# Binding an acidic helix on a DUF2267 protein

A lone methionine sits among acidic side chains on one face of the target, a DUF2267 domain-containing protein from Halobacteria. Nearby alanines extend this greasy spot along a helix.

Target sequence: MDHDEFIGQVQNRAGLASRGEATSATRAVLETLGERIGEEEADHVASQLPLEIGRYLDERDHAQQFDYEMFAARVAEKTESSDVEQRPGQTSQAVMSVVSDAVEGGLVRDVVSQLPQSDGYGELMAEAGD

Starting minibinder, 94 residues: SAERRRRTLRRARSAARRVKADPGDSFAVAAMLVFLERYGPEDFRPAYTLYEATKRSEDPEERRALQGELQQIAPAFVELIERKLAEEAEDDDD

The site runs from the target's Asp67, Glu69 and Met70 past Ala73 to Glu77, Glu80 and Glu85. All structures and changes in binding described here are computed, not measured. Each round edits the reference, the best binder so far, and edits carry forward only where stated.

## Helices 1 and 2 and the facing glutamates

Round 1. Would p.Arg11Asn help or hurt the interaction with the target?

Result: It is predicted to hurt badly. Arg11, on binder helix 1, hydrogen-bonds to the backbone of target Ala76 and forms a salt bridge with Glu85. Asparagine is short and neutral, probably unable to do both jobs, and the variant has no reliable placement.

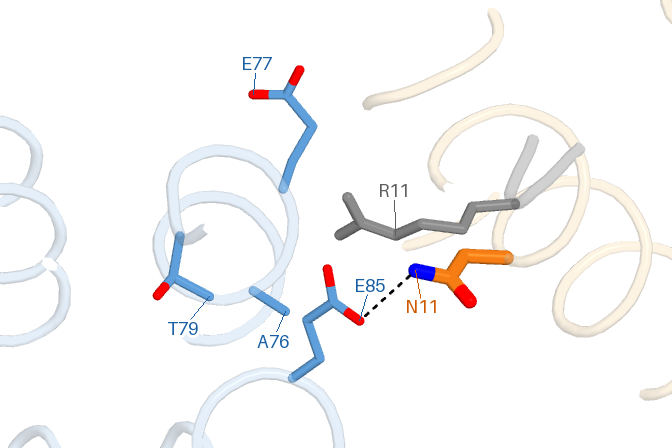
p.Arg11Asn, old side chain gray and new orange, with target Ala76, Glu77, Thr79 and Glu85 in blue. In every panel, a dashed line is a polar contact in that particular model; the discussion ignores those that don't recur across predictions.

Round 2. Does p.Arg4Asp strengthen binding?

Result: No, predicted binding gets weaker. A salt bridge from helix 1 to target Glu80 gives way to neighbouring negative charges, which likely repel. Binder Phe27 also loses its backbone hydrogen bond to target Glu69.

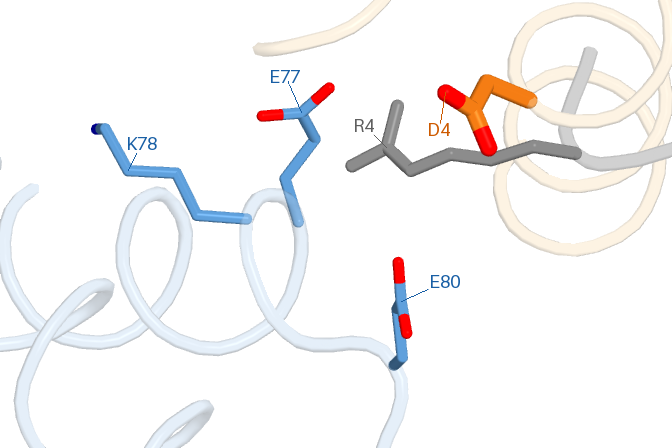
p.Arg4Asp with target Glu77, Lys78 and Glu80.

Round 3. Does p.Phe35His improve binding, or is it a liability?

Result: It improves modelled binding and joins the reference. Both rings rest against target Glu77 from helix 2, but polar histidine may suit an acidic neighbour better. At target Glu80, binder Arg7 gains contact while Arg4 loses its salt bridge.

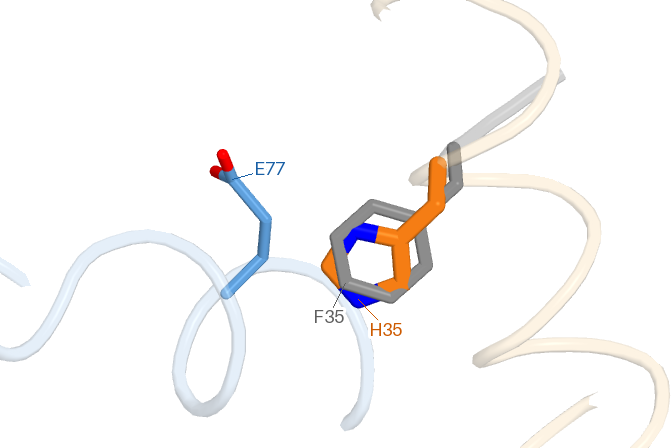
p.Phe35His beside target Glu77.

Round 4. Do p.Arg7Lys, p.Ala30Leu and p.Arg38Met make a better, worse or equivalent binder?

Result: A far worse binder is predicted, with no dependable docking. In the reference, Arg7 touches target Glu80, Ala30 meets target Met70, and Arg38 pairs with target Glu77. Lost charge at 38 or crowding at 30 could contribute, but the edits cannot be separated.

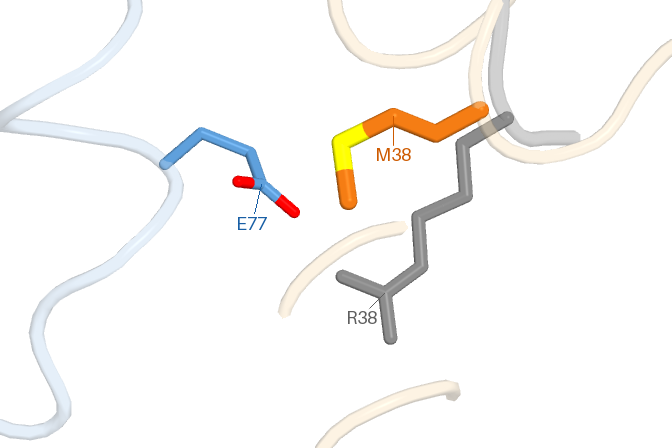
p.Arg38Met laid onto the earlier pose, with target Glu77.

Round 5. Would p.His35Phe, p.Arg38Lys and p.Glu52Leu help or hurt?

Result: They are expected to hurt. Phe35 and Lys38 both keep contact with target Glu77, salt bridge included, and position 52 makes no lasting contact either way. Binder Phe27 loses its packing against target Ala73 and Pro88, though no single edit can be blamed.

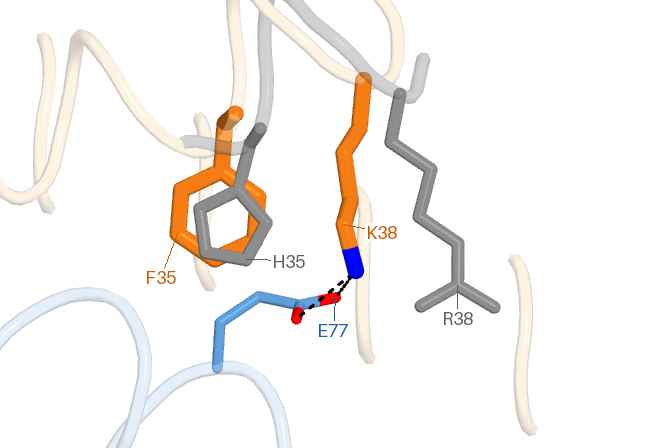
p.Arg38Lys and p.His35Phe around target Glu77.

Round 6. Does p.Arg4Tyr strengthen binding?

Result: No, computed binding weakens. Here binder Arg4 lies near the like-charged target Arg27, and tyrosine removes that pairing without finding a steady partner. Losses elsewhere may matter more: binder Arg11 releases the backbone of target Ala76, and binder Phe27 leaves target Ala73 and Pro88.

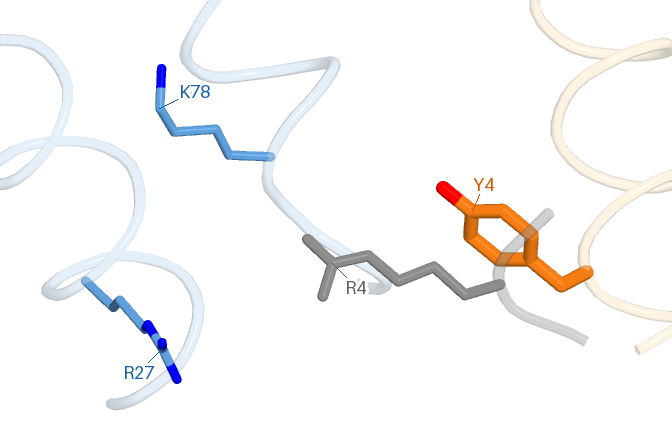
p.Arg4Tyr with target Arg27 and Lys78.

## The alanine patch and its charged rim

Round 7. Do p.Thr8Tyr, p.Arg11Ser and p.Ser26Tyr improve binding, or are they a liability?

Result: They are a predicted liability. The binder shifts, and Tyr8, like the threonine before it, only grazes the target. Ser11 hydrogen-bonds to target Glu85 but lacks arginine's bonds to the backbone of Ala76 and Thr79. Binder Tyr26 leans on target Glu69 where serine made a hydrogen bond.

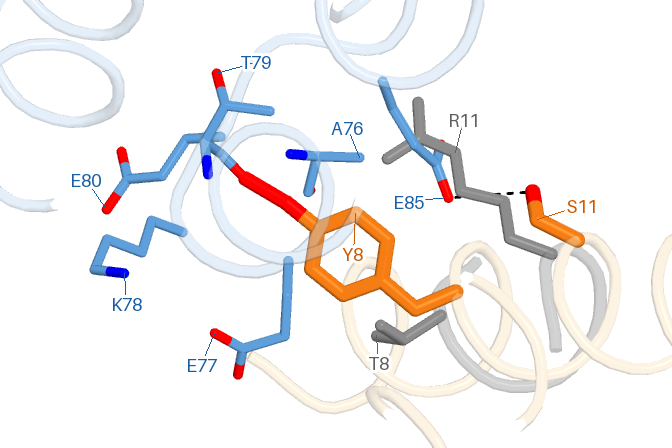
p.Arg11Ser and p.Thr8Tyr, the old binder laid onto the new pose, with target Ala76 through Glu80 and Glu85.

Round 8. Do p.Phe27Leu, p.Arg38Lys and p.Ala89Glu make a better, worse or equivalent binder?

Result: A much worse binder is predicted, and its placement is uncertain. Phe27 covers target Ala72, Ala73 and Pro88, a patch that leucine may fill poorly. However, Arg38, the partner of target Glu77, changes too, as does binder Ala89 outside the interface.

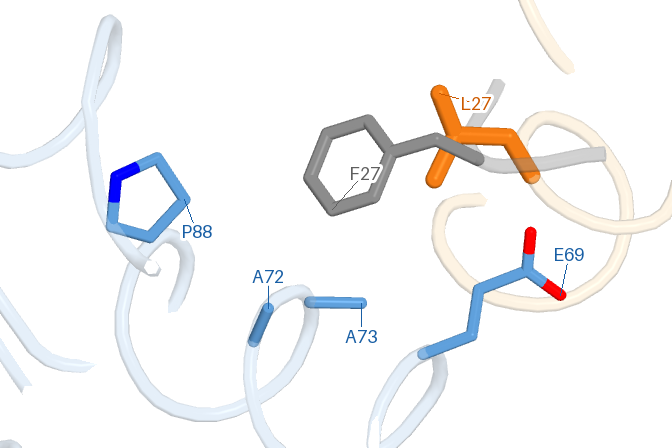
p.Phe27Leu with target Glu69, Ala72, Ala73 and Pro88.

Round 9. Would p.Thr8Ile, p.Phe27Leu and p.His35Leu help or hurt?

Result: They are predicted to hurt greatly, leaving no convincing complex. Thr8 only brushes target Glu77, whereas His35 lies against it and Phe27 covers the alanine patch. This second setback involving Leu27 suggests the aromatic ring matters, although neither round isolates it.

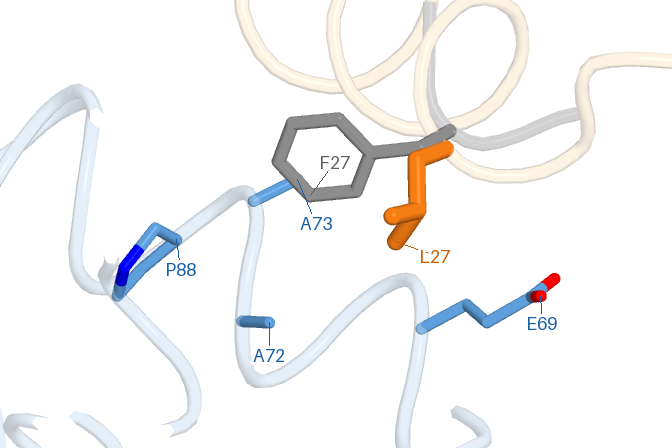
p.Phe27Leu beside target Glu69, Ala72, Ala73 and Pro88.

Round 10. Does p.Arg38Glu strengthen binding?

Result: No, modelled binding gets weaker. The salt bridge from helix 2 to target Glu77 becomes a probably repulsive meeting of acids. Binder Tyr51 also loses its hydrogen bond to target Glu69.

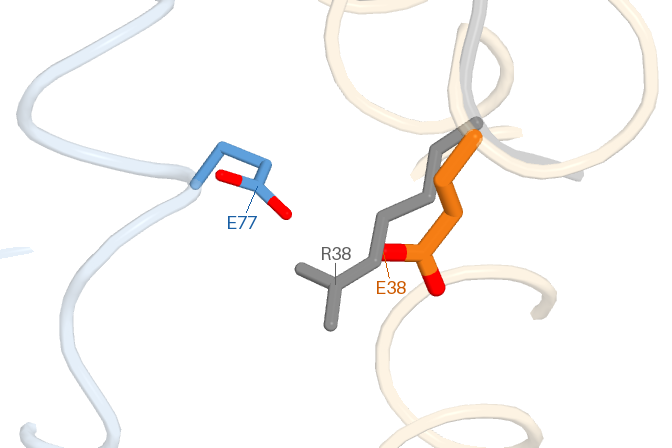
p.Arg38Glu beside target Glu77.

Round 11. Do p.Ala31Leu, p.Tyr39Phe and p.Glu52Leu improve binding, or are they a liability?

Result: They improve predicted binding greatly, and all three enter the reference. Ala31 scarcely reaches target Ala73, while leucine settles against it, plausibly burying more nonpolar surface. Binder Arg4 also regains its bridge to target Glu80. Positions 39 and 52 have no steady target contact but might act through the binder's fold, so the credit belongs to the set.

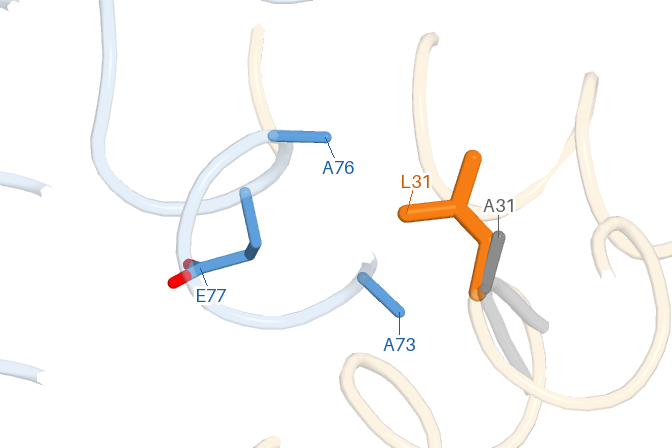
p.Ala31Leu with target Ala73, Ala76 and Glu77.

Round 12. Does p.His35Phe make a better, worse or equivalent binder?

Result: A far worse binder is computed. Histidine rests on target Glu77, and with phenylalanine no trustworthy arrangement emerges. The direction agrees with round 3, but the contacts do not explain the size.

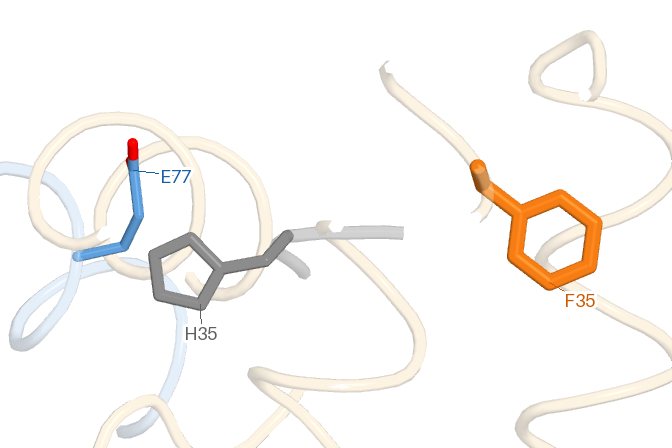
p.His35Phe laid onto the earlier pose, with target Glu77.

Round 13. Would p.Arg4Glu help or hurt?

Result: It is expected to hurt severely. The arginine that pairs with target Glu80 becomes an acid, and the binder can no longer be placed with confidence. As with aspartate, repulsion is a likely cause.

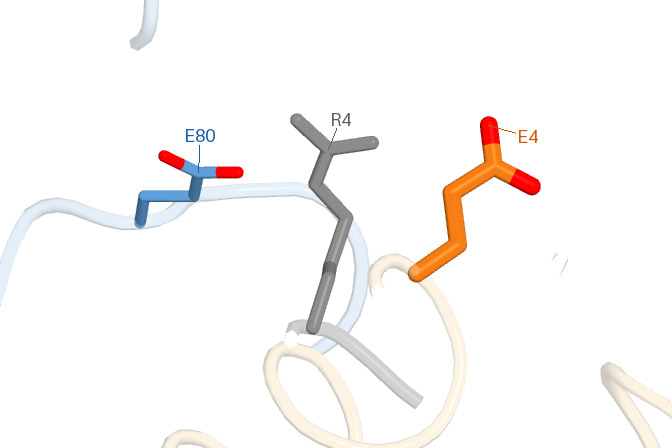
p.Arg4Glu laid onto the earlier pose, with target Glu80.

## The Glu69 end of the target and the wider surface

Round 14. Do p.Arg11Lys, p.Ser26Lys and p.Tyr51Asn strengthen binding?

Result: No, predicted binding gets much weaker. Lys11 holds target Thr79 and Glu85 but misses Ala76, and Lys26 gives up serine's hydrogen bond to target Glu69. On helix 3, Tyr51 hydrogen-bonds to target Asp67 and Glu69 and lies against Met70, and asparagine keeps none of this.

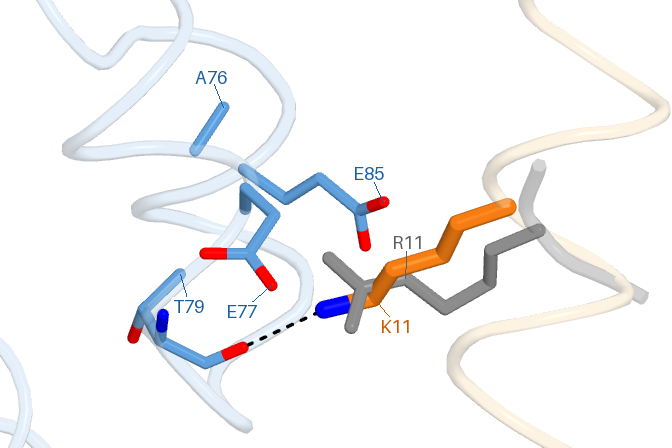
p.Arg11Lys with target Ala76, Glu77, Thr79 and Glu85.

Round 15. Does p.Asp91Leu improve binding, or is it a liability?

Result: Neither; it is predicted to be about neutral, and the reference stays. Neither side chain at this helix 4 position makes lasting contact with the target.

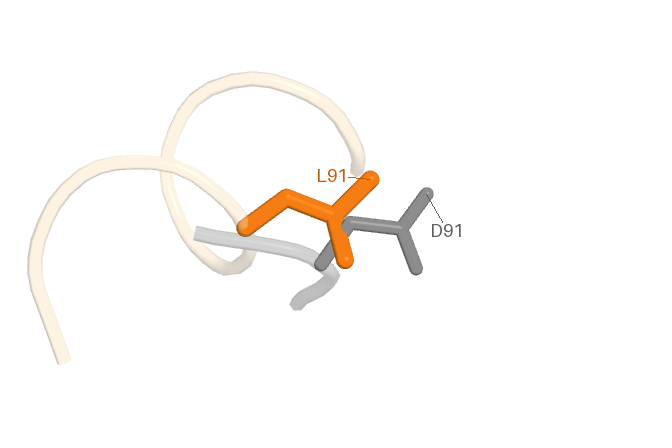
p.Asp91Leu, with no target residue close enough to draw.

Round 16. Do p.Leu31Arg, p.Thr54Val and p.Pro75Asp make a better, worse or equivalent binder?

Result: Roughly equivalent as modelled, so the reference stands. Arg31 keeps contact with target Ala73 and adds salt bridges to Glu77 and Glu85, but binder Arg38 loses its own bridge to Glu77. Gain and loss may cancel. Binder positions 54 and 75 stay off the interface.

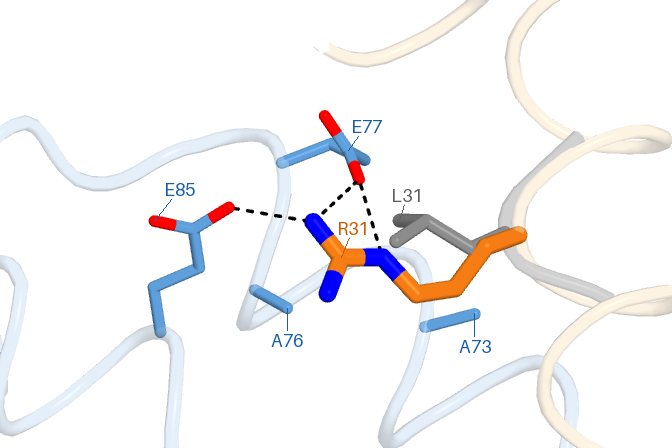
p.Leu31Arg with target Ala73, Ala76, Glu77 and Glu85.

Round 17. Would p.Ser26Arg help or hurt?

Result: It is predicted to hurt. Arginine trades serine's hydrogen bond to target Glu69 for a salt bridge, but binder Phe27 loses its backbone bond to that glutamate, and binder Tyr51 leaves target Met70. A small residue at the start of helix 2 probably allows a closer fit.

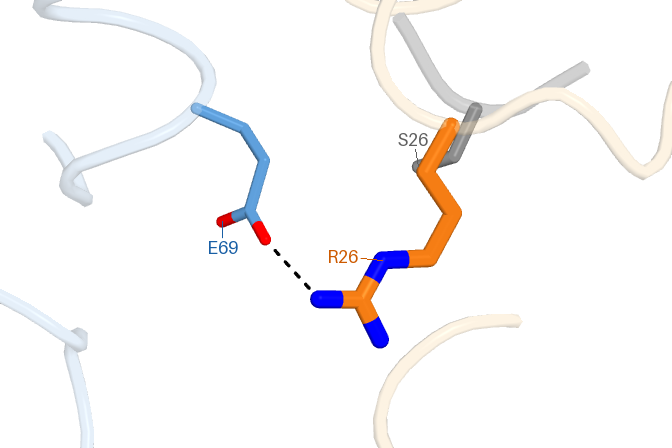
p.Ser26Arg beside target Glu69.

Round 18. Does p.Tyr51Asn strengthen binding?

Result: No, computed binding gets far weaker. Asparagine only skims target Glu69, apparently too short to replace tyrosine's hydrogen bonds to Asp67 and Glu69 or its cover over Met70. Binder Glu37 also loses a salt bridge with target Arg74.

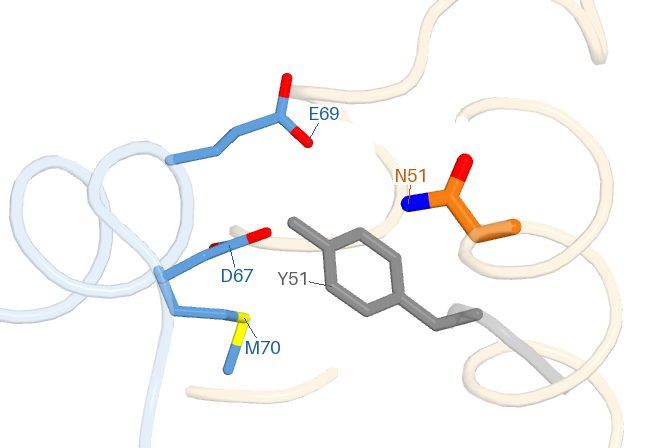
p.Tyr51Asn with target Asp67, Glu69 and Met70.

## The whole interface

The best design comes from round 11 and carries p.Ala31Leu, p.Phe35His, p.Tyr39Phe and p.Glu52Leu. It is predicted to bind far better than the start, with a confidently modelled interface.

Final sequence: SAERRRRTLRRARSAARRVKADPGDSFAVALMLVHLERFGPEDFRPAYTLYLATKRSEDPEERRALQGELQQIAPAFVELIERKLAEEAEDDDD

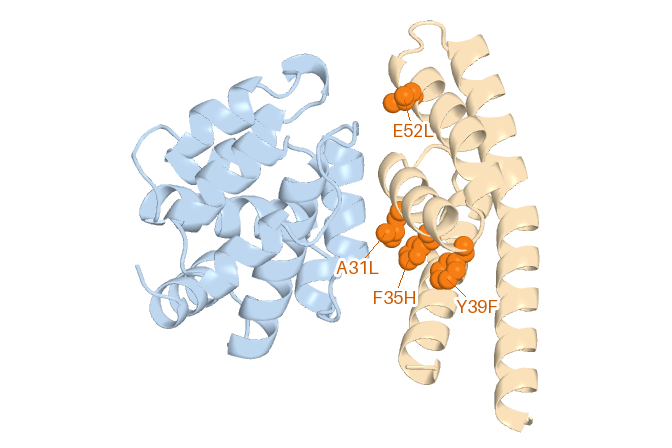
The final complex, target pale blue and binder pale orange, with side chains that differ from the start as orange spheres.

The predictions favor long, positive side chains facing the target's acids: binder Arg4 and Arg7 at target Glu80, Arg38 at target Glu77, and Arg11 reaching target Glu85 and the nearby backbone. Binder position 35 does better with histidine than phenylalanine.

At the alanine patch, they favor keeping binder Phe27 and a side chain at 31 long enough to reach target Ala73, though both lessons rest on combined edits. Around target Asp67, Glu69 and Met70, they favor a small hydrogen-bonding serine at binder position 26 and a tyrosine at 51 that both bonds and packs. Binder Tyr48 and Lys55 make contact here too, but are untested.

The changes to avoid, by these predictions, are acids at binder positions 4 and 38, short side chains at 11 and 51, and bulk at 26, even when it brings a new salt bridge.